The target is a bacterial carrier domain-containing protein.

Target sequence: MQDRIQDIIIHSLKELNEELEKVELENPTIETRLYGVDGVLDSLALVTLITDLEEKISEEFGKNITLADERAMSQRRSPFRDVKSLVEYIEILLKEENDE

Starting nanobody, numbered sequentially along the chain: QVQLQESGGGLVAAGGSLRLSCAASGNISSVQLVGWYRQAPGKERELVASITSDGYTNYADSVKGRFTISRDNAKNTVYLAMASLKPEDTAVYYCAAREYYFDDDNYNVFPLYQYWGQGTQVTVSS

Predicted structure:
């Protein structure tokens, strides 16, 4: 699950980088910083990424998720800080729909 | 309050073109994202394209190269130019607008409001 989520995120970052043209996003990794201090995304680039990921994750896993949610605020660490944090958060969201 | 009104839908032959419009009114100064979504009969609503207030765009893979999203800030209107239309593009198309709050100090973002139009039908005949 995490490997599939990571591949989607990396692909989306490379697509976004066609507009951003950041060296840091030419070969993104699990450690790539996203939003915040030392992050490569400004607020509108982050919103663009979130919108793309909500669509792609829903297609891949057949589940609707919302990344920009009050739940993201309640995490001890922001899911938007880096790729690793975002992978872990998306996995949490996907597993919660299976909790019946 | 934000009001959205879609227009430009209709019946078109496969391979044809349409341009959808989403006119926004009300207190729109804080809207950061406008998107087009579509829902075909028996399917879930899906993102087609979105554009931010700074002009960052995003497209579903199924429409890349055929659809173009754009905005006219003077008219507060977002457009979806649709070319090379296919029967699979048949759906009700919805405009949506979103407001977010950005907490730069904590590396976080959360939604404030989301607004939807009533939809416009696009039908592509084979």
């Amino acid at each position: 699950m995490q490997d599939r989520i990571q591949d989607i995120i990396i692909h989306s970052l490379k697509e976004l980088n066609e507009e951003l043209e950041k060296v840091e996003l030419e070969n993104p990794t699990i450690e790539t910083r996203l939003y915040g201090v030392d992050g490569v995304l400004d607020s509108l680039a982050l919103v663009t990424l979130i919108t793309d990921l909500e669509e792609k994750i829903s297609e891949e896993f057949g589940k609707n998720i919302t990344l920009a949610d009050e739940r993201a605020m309640s995490q001890r660490r922001s899911p938007f800080r880096d790729v690793k944090s975002l992978v872990e958060y998306i996995e949490i969201l996907l597993k919660e729909e299976n909790d019946e | 309050q934000v009001q959205l009104q879609e227009s430009g839908g209709g019946l078109v032959a496969a391979g044809g073109s349409l341009r959808l419009s989403c006119a926004a009114s009300g207190n729109i100064s804080s809207v950061q994202l406008v998107g087009w979504y579509r829902q075909a009969p028996g399917k879930e609503r899906e993102l087609v394209a979105s554009i931010t207030s700074d002009g960052y765009t995003n497209y579903a893979d199924s429409v890349k190269g055929r659809f173009t999203i754009s905005r006219d800030n003077a008219k507060n209107t977002v457009y979806l130019a649709m070319a090379s239309l296919k029967p699979e593009d048949t759906a009700v198309y919805y405009c949506a607008a979103r407001e977010y709050y950005f907490d730069d100090d904590n590396y976080n973002v959360f939604p404030l409001y989301q607004y939807w139009g009533q939809g416009t039908q696009v039908t592509v005949s084979s």

All structures and effects described here come from a prediction model, and real binding may differ.

Round 1 makes the substitution R98S in the binder's CDR3, and predicted binding is much weaker. In the starting design, which serves as the first template, R98 forms a salt bridge with target E54. With serine there, the model cannot place the nanobody on the target with confidence. Serine gives up both charge and reach, and either loss could be responsible. The template keeps R98.

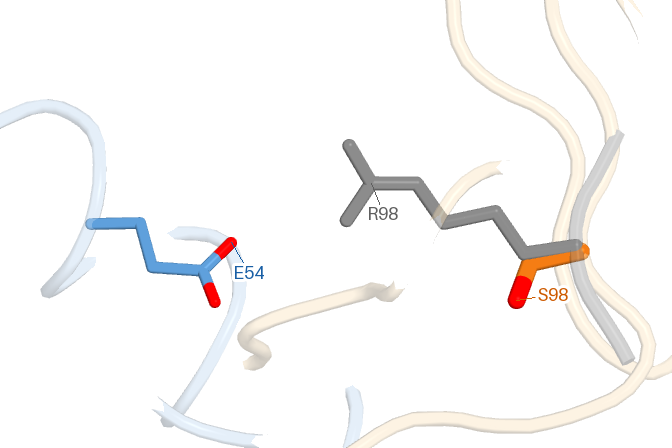
R98S laid onto the template's pose beside target E54, with the old side chain in gray, the new one in orange and target residues in blue. Each close-up shows one of several predicted models, with close polar atoms joined by dashes; a bond that most other predictions lack is treated as absent in the text.

Round 2 tries F102T, also in CDR3, which the calculation strongly disfavors. The phenylalanine rests against S43 and V47 on a target helix, whereas the threonine variant has no reliable binding mode. A small, partly polar side chain probably cannot cover the surface that the ring does, and F102 stays.

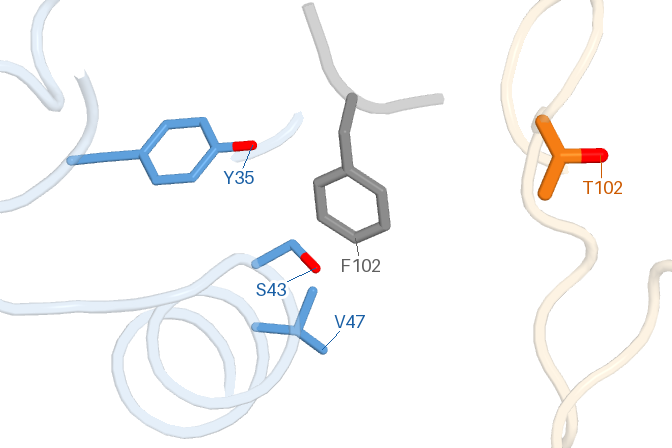
F102T laid onto the template's pose, with target Y35, S43 and V47.

In round 3, S50Q in CDR2 leaves predicted binding about the same. Serine only grazes target T51, while the longer glutamine hydrogen bonds to it and to the backbone of target T48. The backbone of binder T57 also gains a hydrogen bond to target E19. However, binder L33, E44 and Y56 lose their contacts with target V47, N64 and T48, respectively. The gains and losses may cancel, and the template is unchanged.

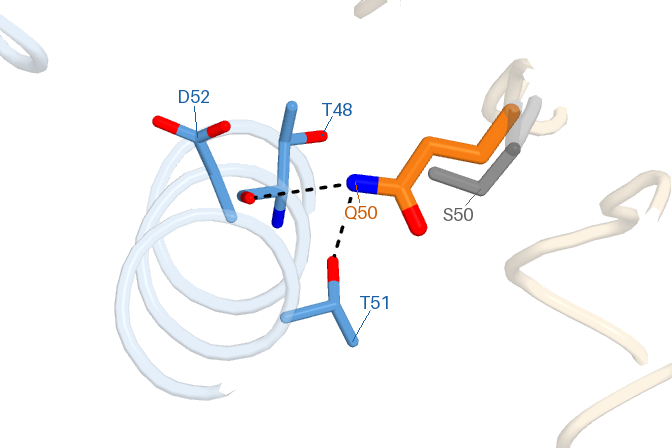
S50Q with target T48, T51 and D52.

Round 4 introduces D54N in CDR2 and is predicted to strengthen binding greatly. Both side chains lie against target L44. Elsewhere, the backbone of binder T57 gains a hydrogen bond to target E19, while binder L33 and Y107 lose their packing with target T51 and R81, respectively. Asparagine keeps the shape of aspartate without its charge, so one plausible explanation is less repulsion from nearby target D42, along with a lower cost of lying against a leucine. The variant becomes the template.

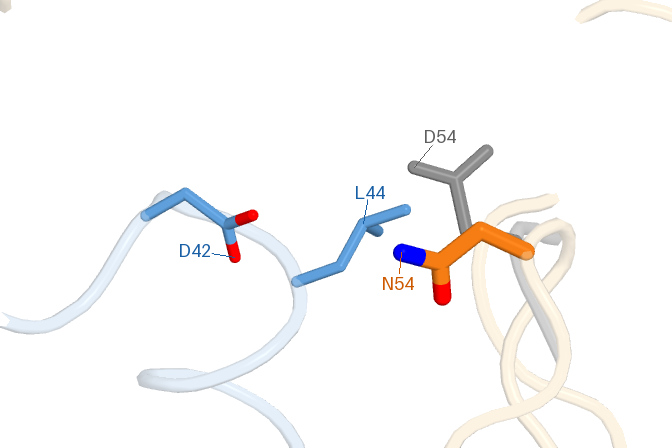
D54N with target D42 and L44.

Round 5 turns to CDR1 with L33K, which is computed to be unfavorable. Lysine keeps the leucine's contact with target V47 and adds a hydrogen bond to target T51. Binder N58 shifts from target D52 toward target T48 and T51. The new hydrogen bond may not repay the cost of partly burying a charge beside a nonpolar patch. L33 is retained.

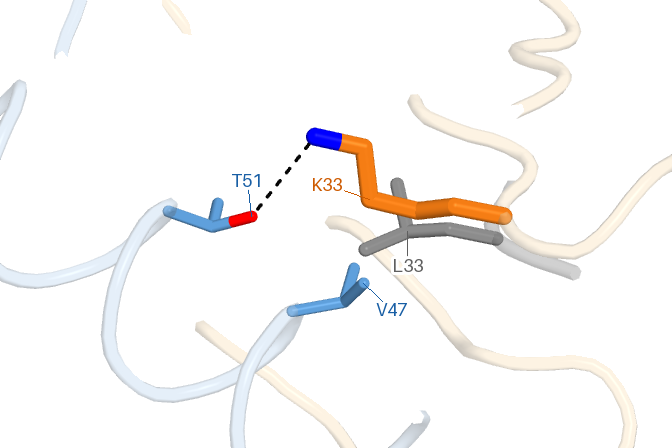
L33K with target V47 and T51.

Round 6 makes F110L in CDR3, and the calculation favors it. Phenylalanine contacts target M73, while leucine lies against both M73 and E70 of the target. The salt bridge from binder R98 to target E54, seen in the starting design, also reappears. Removing the bulky ring may let the loop settle more comfortably, which could matter more than the leucine's own contacts. F110L joins D54N in the template.

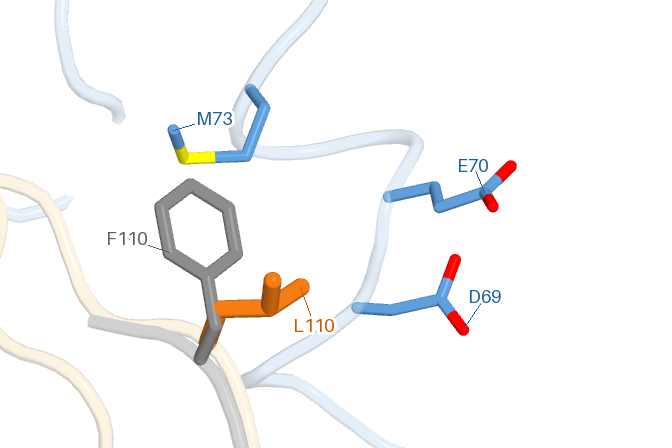
F110L with target D69, E70 and M73.

With Q32Y in CDR1, round 7 gives much weaker predicted binding. Tyrosine sits against target L44, as glutamine does. Binder Y56 loses its hydrogen bond to target D42, although binder N58 gains one to the backbone of target T48 and binder D104 gains one to target Y35. These exchanges do not readily explain so large a drop, but the ring may be too bulky for this site. The substitution is discarded.

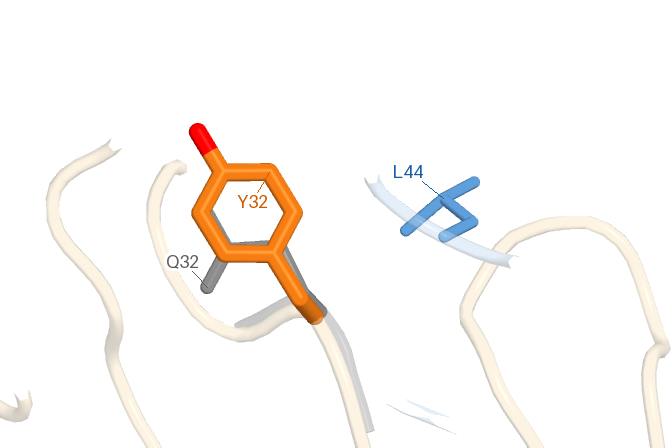
Q32Y with target L44.

Round 8 tests V109G in CDR3, and it is computed to be highly unfavorable. Valine nestles among target L46, A68 and F80, and without it the model finds no dependable arrangement of the complex. Glycine presumably leaves this hydrophobic patch uncovered and also makes the loop more flexible. V109 stays in the template.

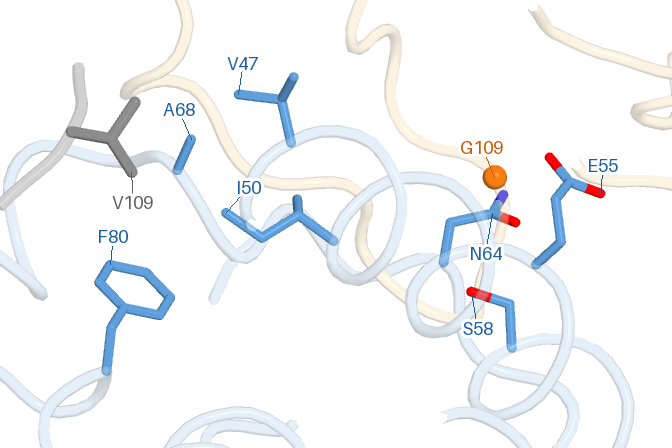
V109G laid onto the template's pose, with target V47, I50, E55, S58, N64, A68 and F80.

Round 9 combines N54L in CDR2 with F102Q in CDR3, a pair predicted to weaken binding sharply. In the template, N54 lies against target L44, and F102 covers target S43 and V47. The variant's placement is too uncertain for new contacts to be read. Loss of the ring is a reasonable suspect given round 2, but the effect of N54L cannot be separated from it. Neither is kept.

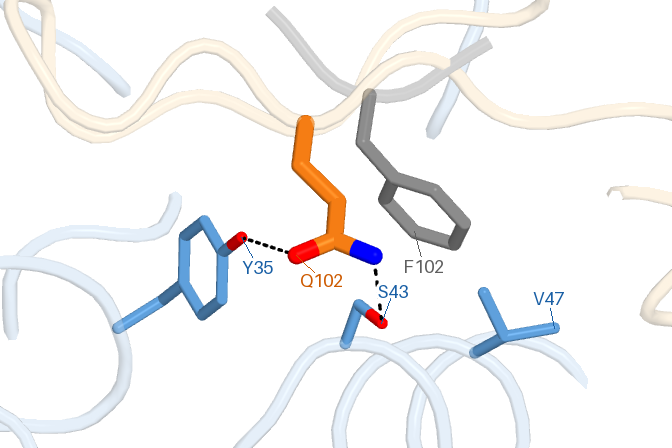
F102Q with target Y35, S43 and V47.

Round 10 pairs L33I in CDR1 with S50D in CDR2, and the calculation is essentially indifferent. Isoleucine preserves the nonpolar contact with target V47, and aspartate turns serine's marginal contact with target T51 into a hydrogen bond. As in round 3, a bond from binder position 50 comes with no net gain, perhaps because the polar groups must give up water to form it. The template remains as it was.

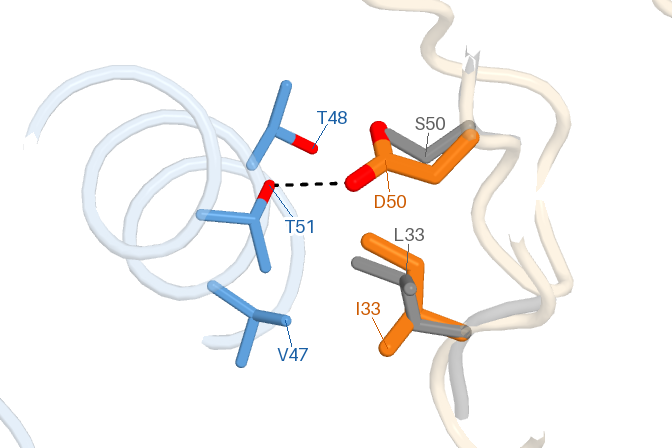
L33I and S50D with target V47, T48 and T51.

In round 11, L110G in CDR3 is computed to be roughly neutral. The leucine's packing against target E70 and M73 gives way to glancing contact with target A68, D69 and M73. Binder Y101 now lies against target M73, and binder N108 shifts its packing from target A72 to S78. Neighboring residues seem able to compensate, which supports the idea that round 6 gained mainly by removing the ring. The template keeps L110.

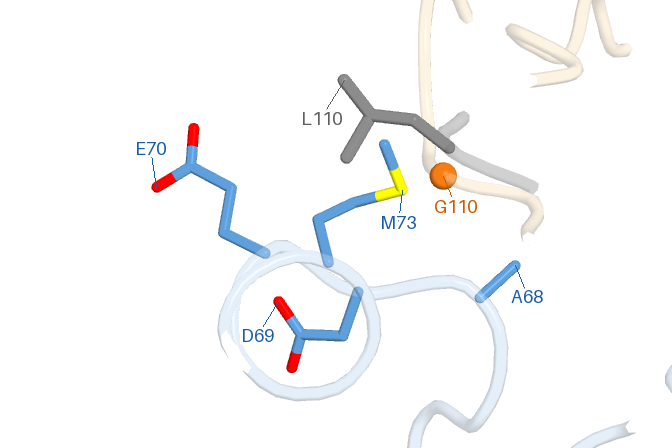
L110G with target A68, D69, E70 and M73.

Round 12 makes N108V in CDR3, and predicted binding is weaker. Asparagine hydrogen bonds to the backbone of target A72 and fits against target A72, M73 and F80. Valine's side chain cannot form that bond and only brushes target Y35 and M73. Binder D104 and Y107 pick up some packing, but binder L47, Y56 and R98 lose their polar links to target E55, D42 and E54, respectively. The asparagine probably helps seat the loop, and it is retained.

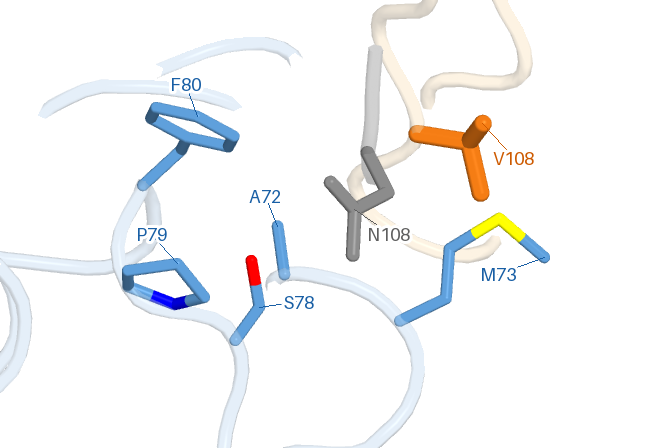
N108V with target A72, M73, S78, P79 and F80.

Round 13 tries Y107I in CDR3, with little change in predicted binding. Tyrosine lies along target Y35, G36 and V37, while isoleucine contacts target Y35, G36 and S78. Both hydrogen bond through their backbone to target S78. Binder D104 gains a hydrogen bond to target Y35 as binder N108 loses its hold on target A72. The ring appears dispensable when another side chain covers this target loop, but the substitution offers no advantage and is not adopted.

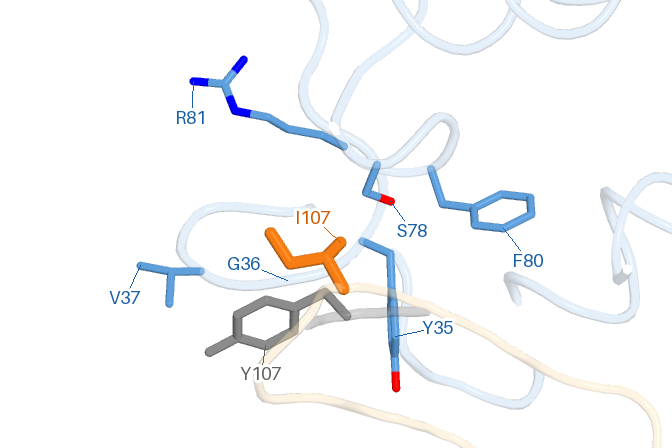
Y107I with target Y35, G36, V37, S78, F80 and R81.

Round 14 puts Y107I together with D103L, also in CDR3, and the pair is disfavored by the calculation. L103 packs against target M73, which the aspartate scarcely reaches. I107 keeps the backbone hydrogen bond to target S78 but this time does not pack against the target's Y35 loop. Because Y107I alone is about neutral, D103L is the likely cause in this combination, possibly by shifting CDR3 away from that loop. Both are dropped.

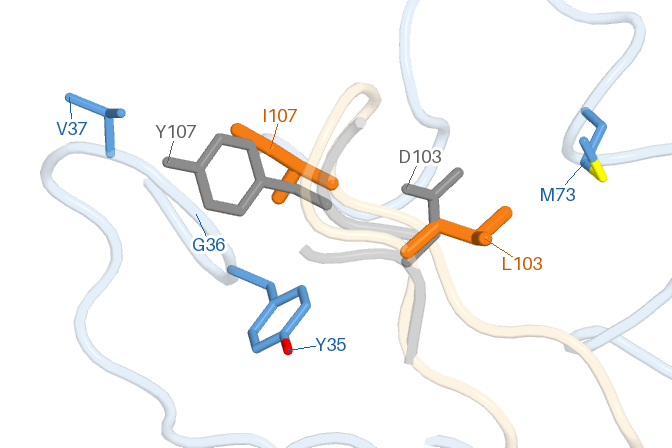
Y107I and D103L with target Y35, G36, V37 and M73.

Round 15 brings Q32N in CDR1 and P111L in CDR3, and predicted binding is much stronger. The shorter N32 largely withdraws from target L44. Where proline packs against target A68, L111 forms a hydrogen bond with it, backbone to backbone. Binder N58 also gains a hydrogen bond to target D52, while binder N108 loses its packing against target A72. Proline has no backbone NH to donate, so replacing it may be what permits the new backbone pairing. Neither substitution is tested alone, so the credit belongs to the pair, and both enter the template.

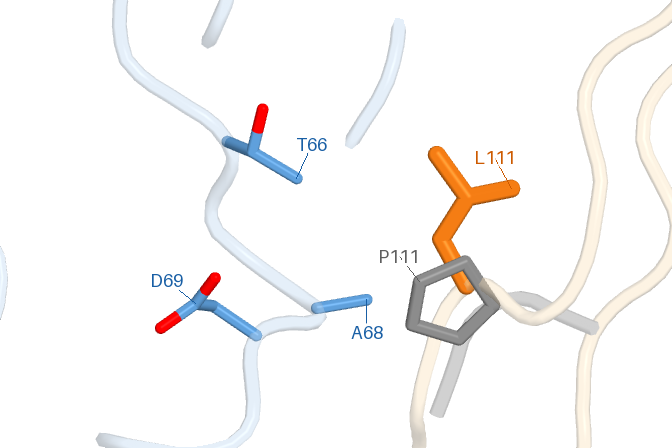
P111L with target T66, A68 and D69.

In round 16, T52Q in CDR2 is strongly disfavored by the calculation. Threonine rests against target L44. Glutamine reaches further, touching target V47 and hydrogen bonding to target T48 and the backbone of L44. Meanwhile, binder Y56 loses its hydrogen bond to target D42, and binder T57 loses its bonds to target E19. The longer side chain seems to make its own contacts at the expense of the rest of CDR2. T52 stays.

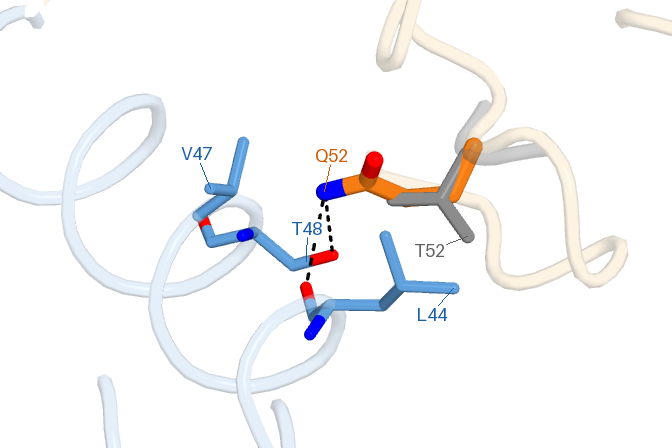
T52Q with target L44, V47 and T48.

Round 17 combines Y56F in CDR2 with R98Y in CDR3, and predicted binding hardly moves. Without the hydroxyl, F56 cannot hydrogen bond to target D42. It stays on target L20 and T48 but trades L44 and A45 for L16 and E19. Y98 replaces the salt bridge to target E54 with packing against target T51. Set beside round 1, this suggests that a large side chain at binder position 98 may serve without a charge, although the two substitutions could be offsetting each other. Neither is carried forward.

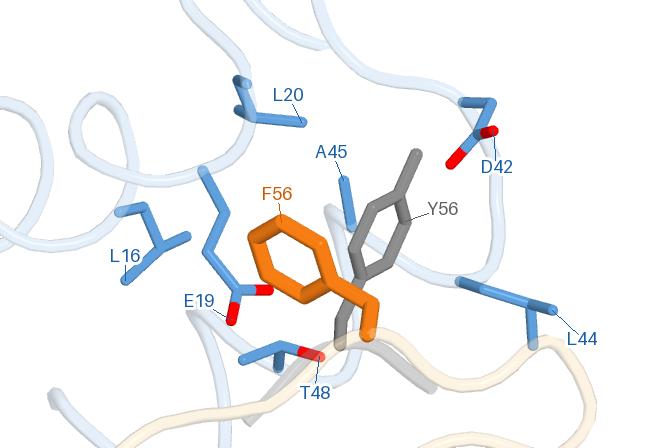
Y56F with target L16, E19, L20, D42, L44, A45 and T48.

Round 18 makes Y100Q in CDR3, which is predicted to weaken binding greatly. Tyrosine spans target V47 and A68, whereas glutamine makes only faint contact with V47. Binder L110 and L111 gain packing against target M73 and A68, respectively, but binder N58 loses its hydrogen bond to target D52. A flexible polar side chain is probably a poor replacement for a broad ring on this nonpolar surface. Y100 is kept.

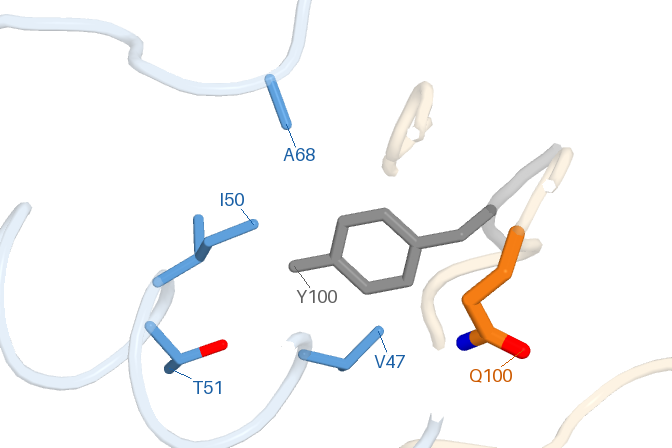
Y100Q with target V47, I50, T51 and A68.

The best design is the template from round 15, carrying Q32N, D54N, F110L and P111L. Its interface is modelled with confidence, and its predicted binding is much stronger than that of the starting nanobody.

Final sequence: QVQLQESGGGLVAAGGSLRLSCAASGNISSVNLVGWYRQAPGKERELVASITSNGYTNYADSVKGRFTISRDNAKNTVYLAMASLKPEDTAVYYCAAREYYFDDDNYNVLLLYQYWGQGTQVTVSS

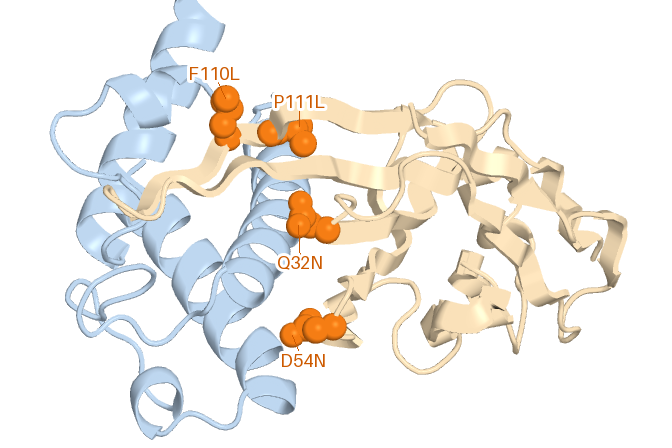
The whole final complex, with the target in pale blue, the binder in pale orange and the side chains that differ from the start as orange spheres.

Against this target, the predictions favor a binder whose CDR3 covers the nonpolar surface around target L46, V47, A68 and F80. That means aromatic rings at binder positions 100 and 102 and a hydrophobic side chain such as valine at 109. Asparagine suits position 108, where it reaches the target backbone. Position 98 appears to need a long or large side chain, with arginine pairing with target E54. Leucine or glycine is preferred to phenylalanine at binder position 110, and leucine at 111, with its backbone free to bond to target A68, is favored together with asparagine at 32.

Around target D42 and L44, the predictions favor neutral asparagine over aspartate at binder position 54 and a compact threonine at 52. An aliphatic residue at binder position 33 suits target V47, while binder positions 50 and 107 are more tolerant. The changes to avoid are an aromatic ring at 32, a positive charge at 33, a longer side chain at 52, and small or polar replacements at 100, 102 and 109. Added side-chain hydrogen bonds do not by themselves strengthen predicted binding, especially when they displace contacts that the binder already makes.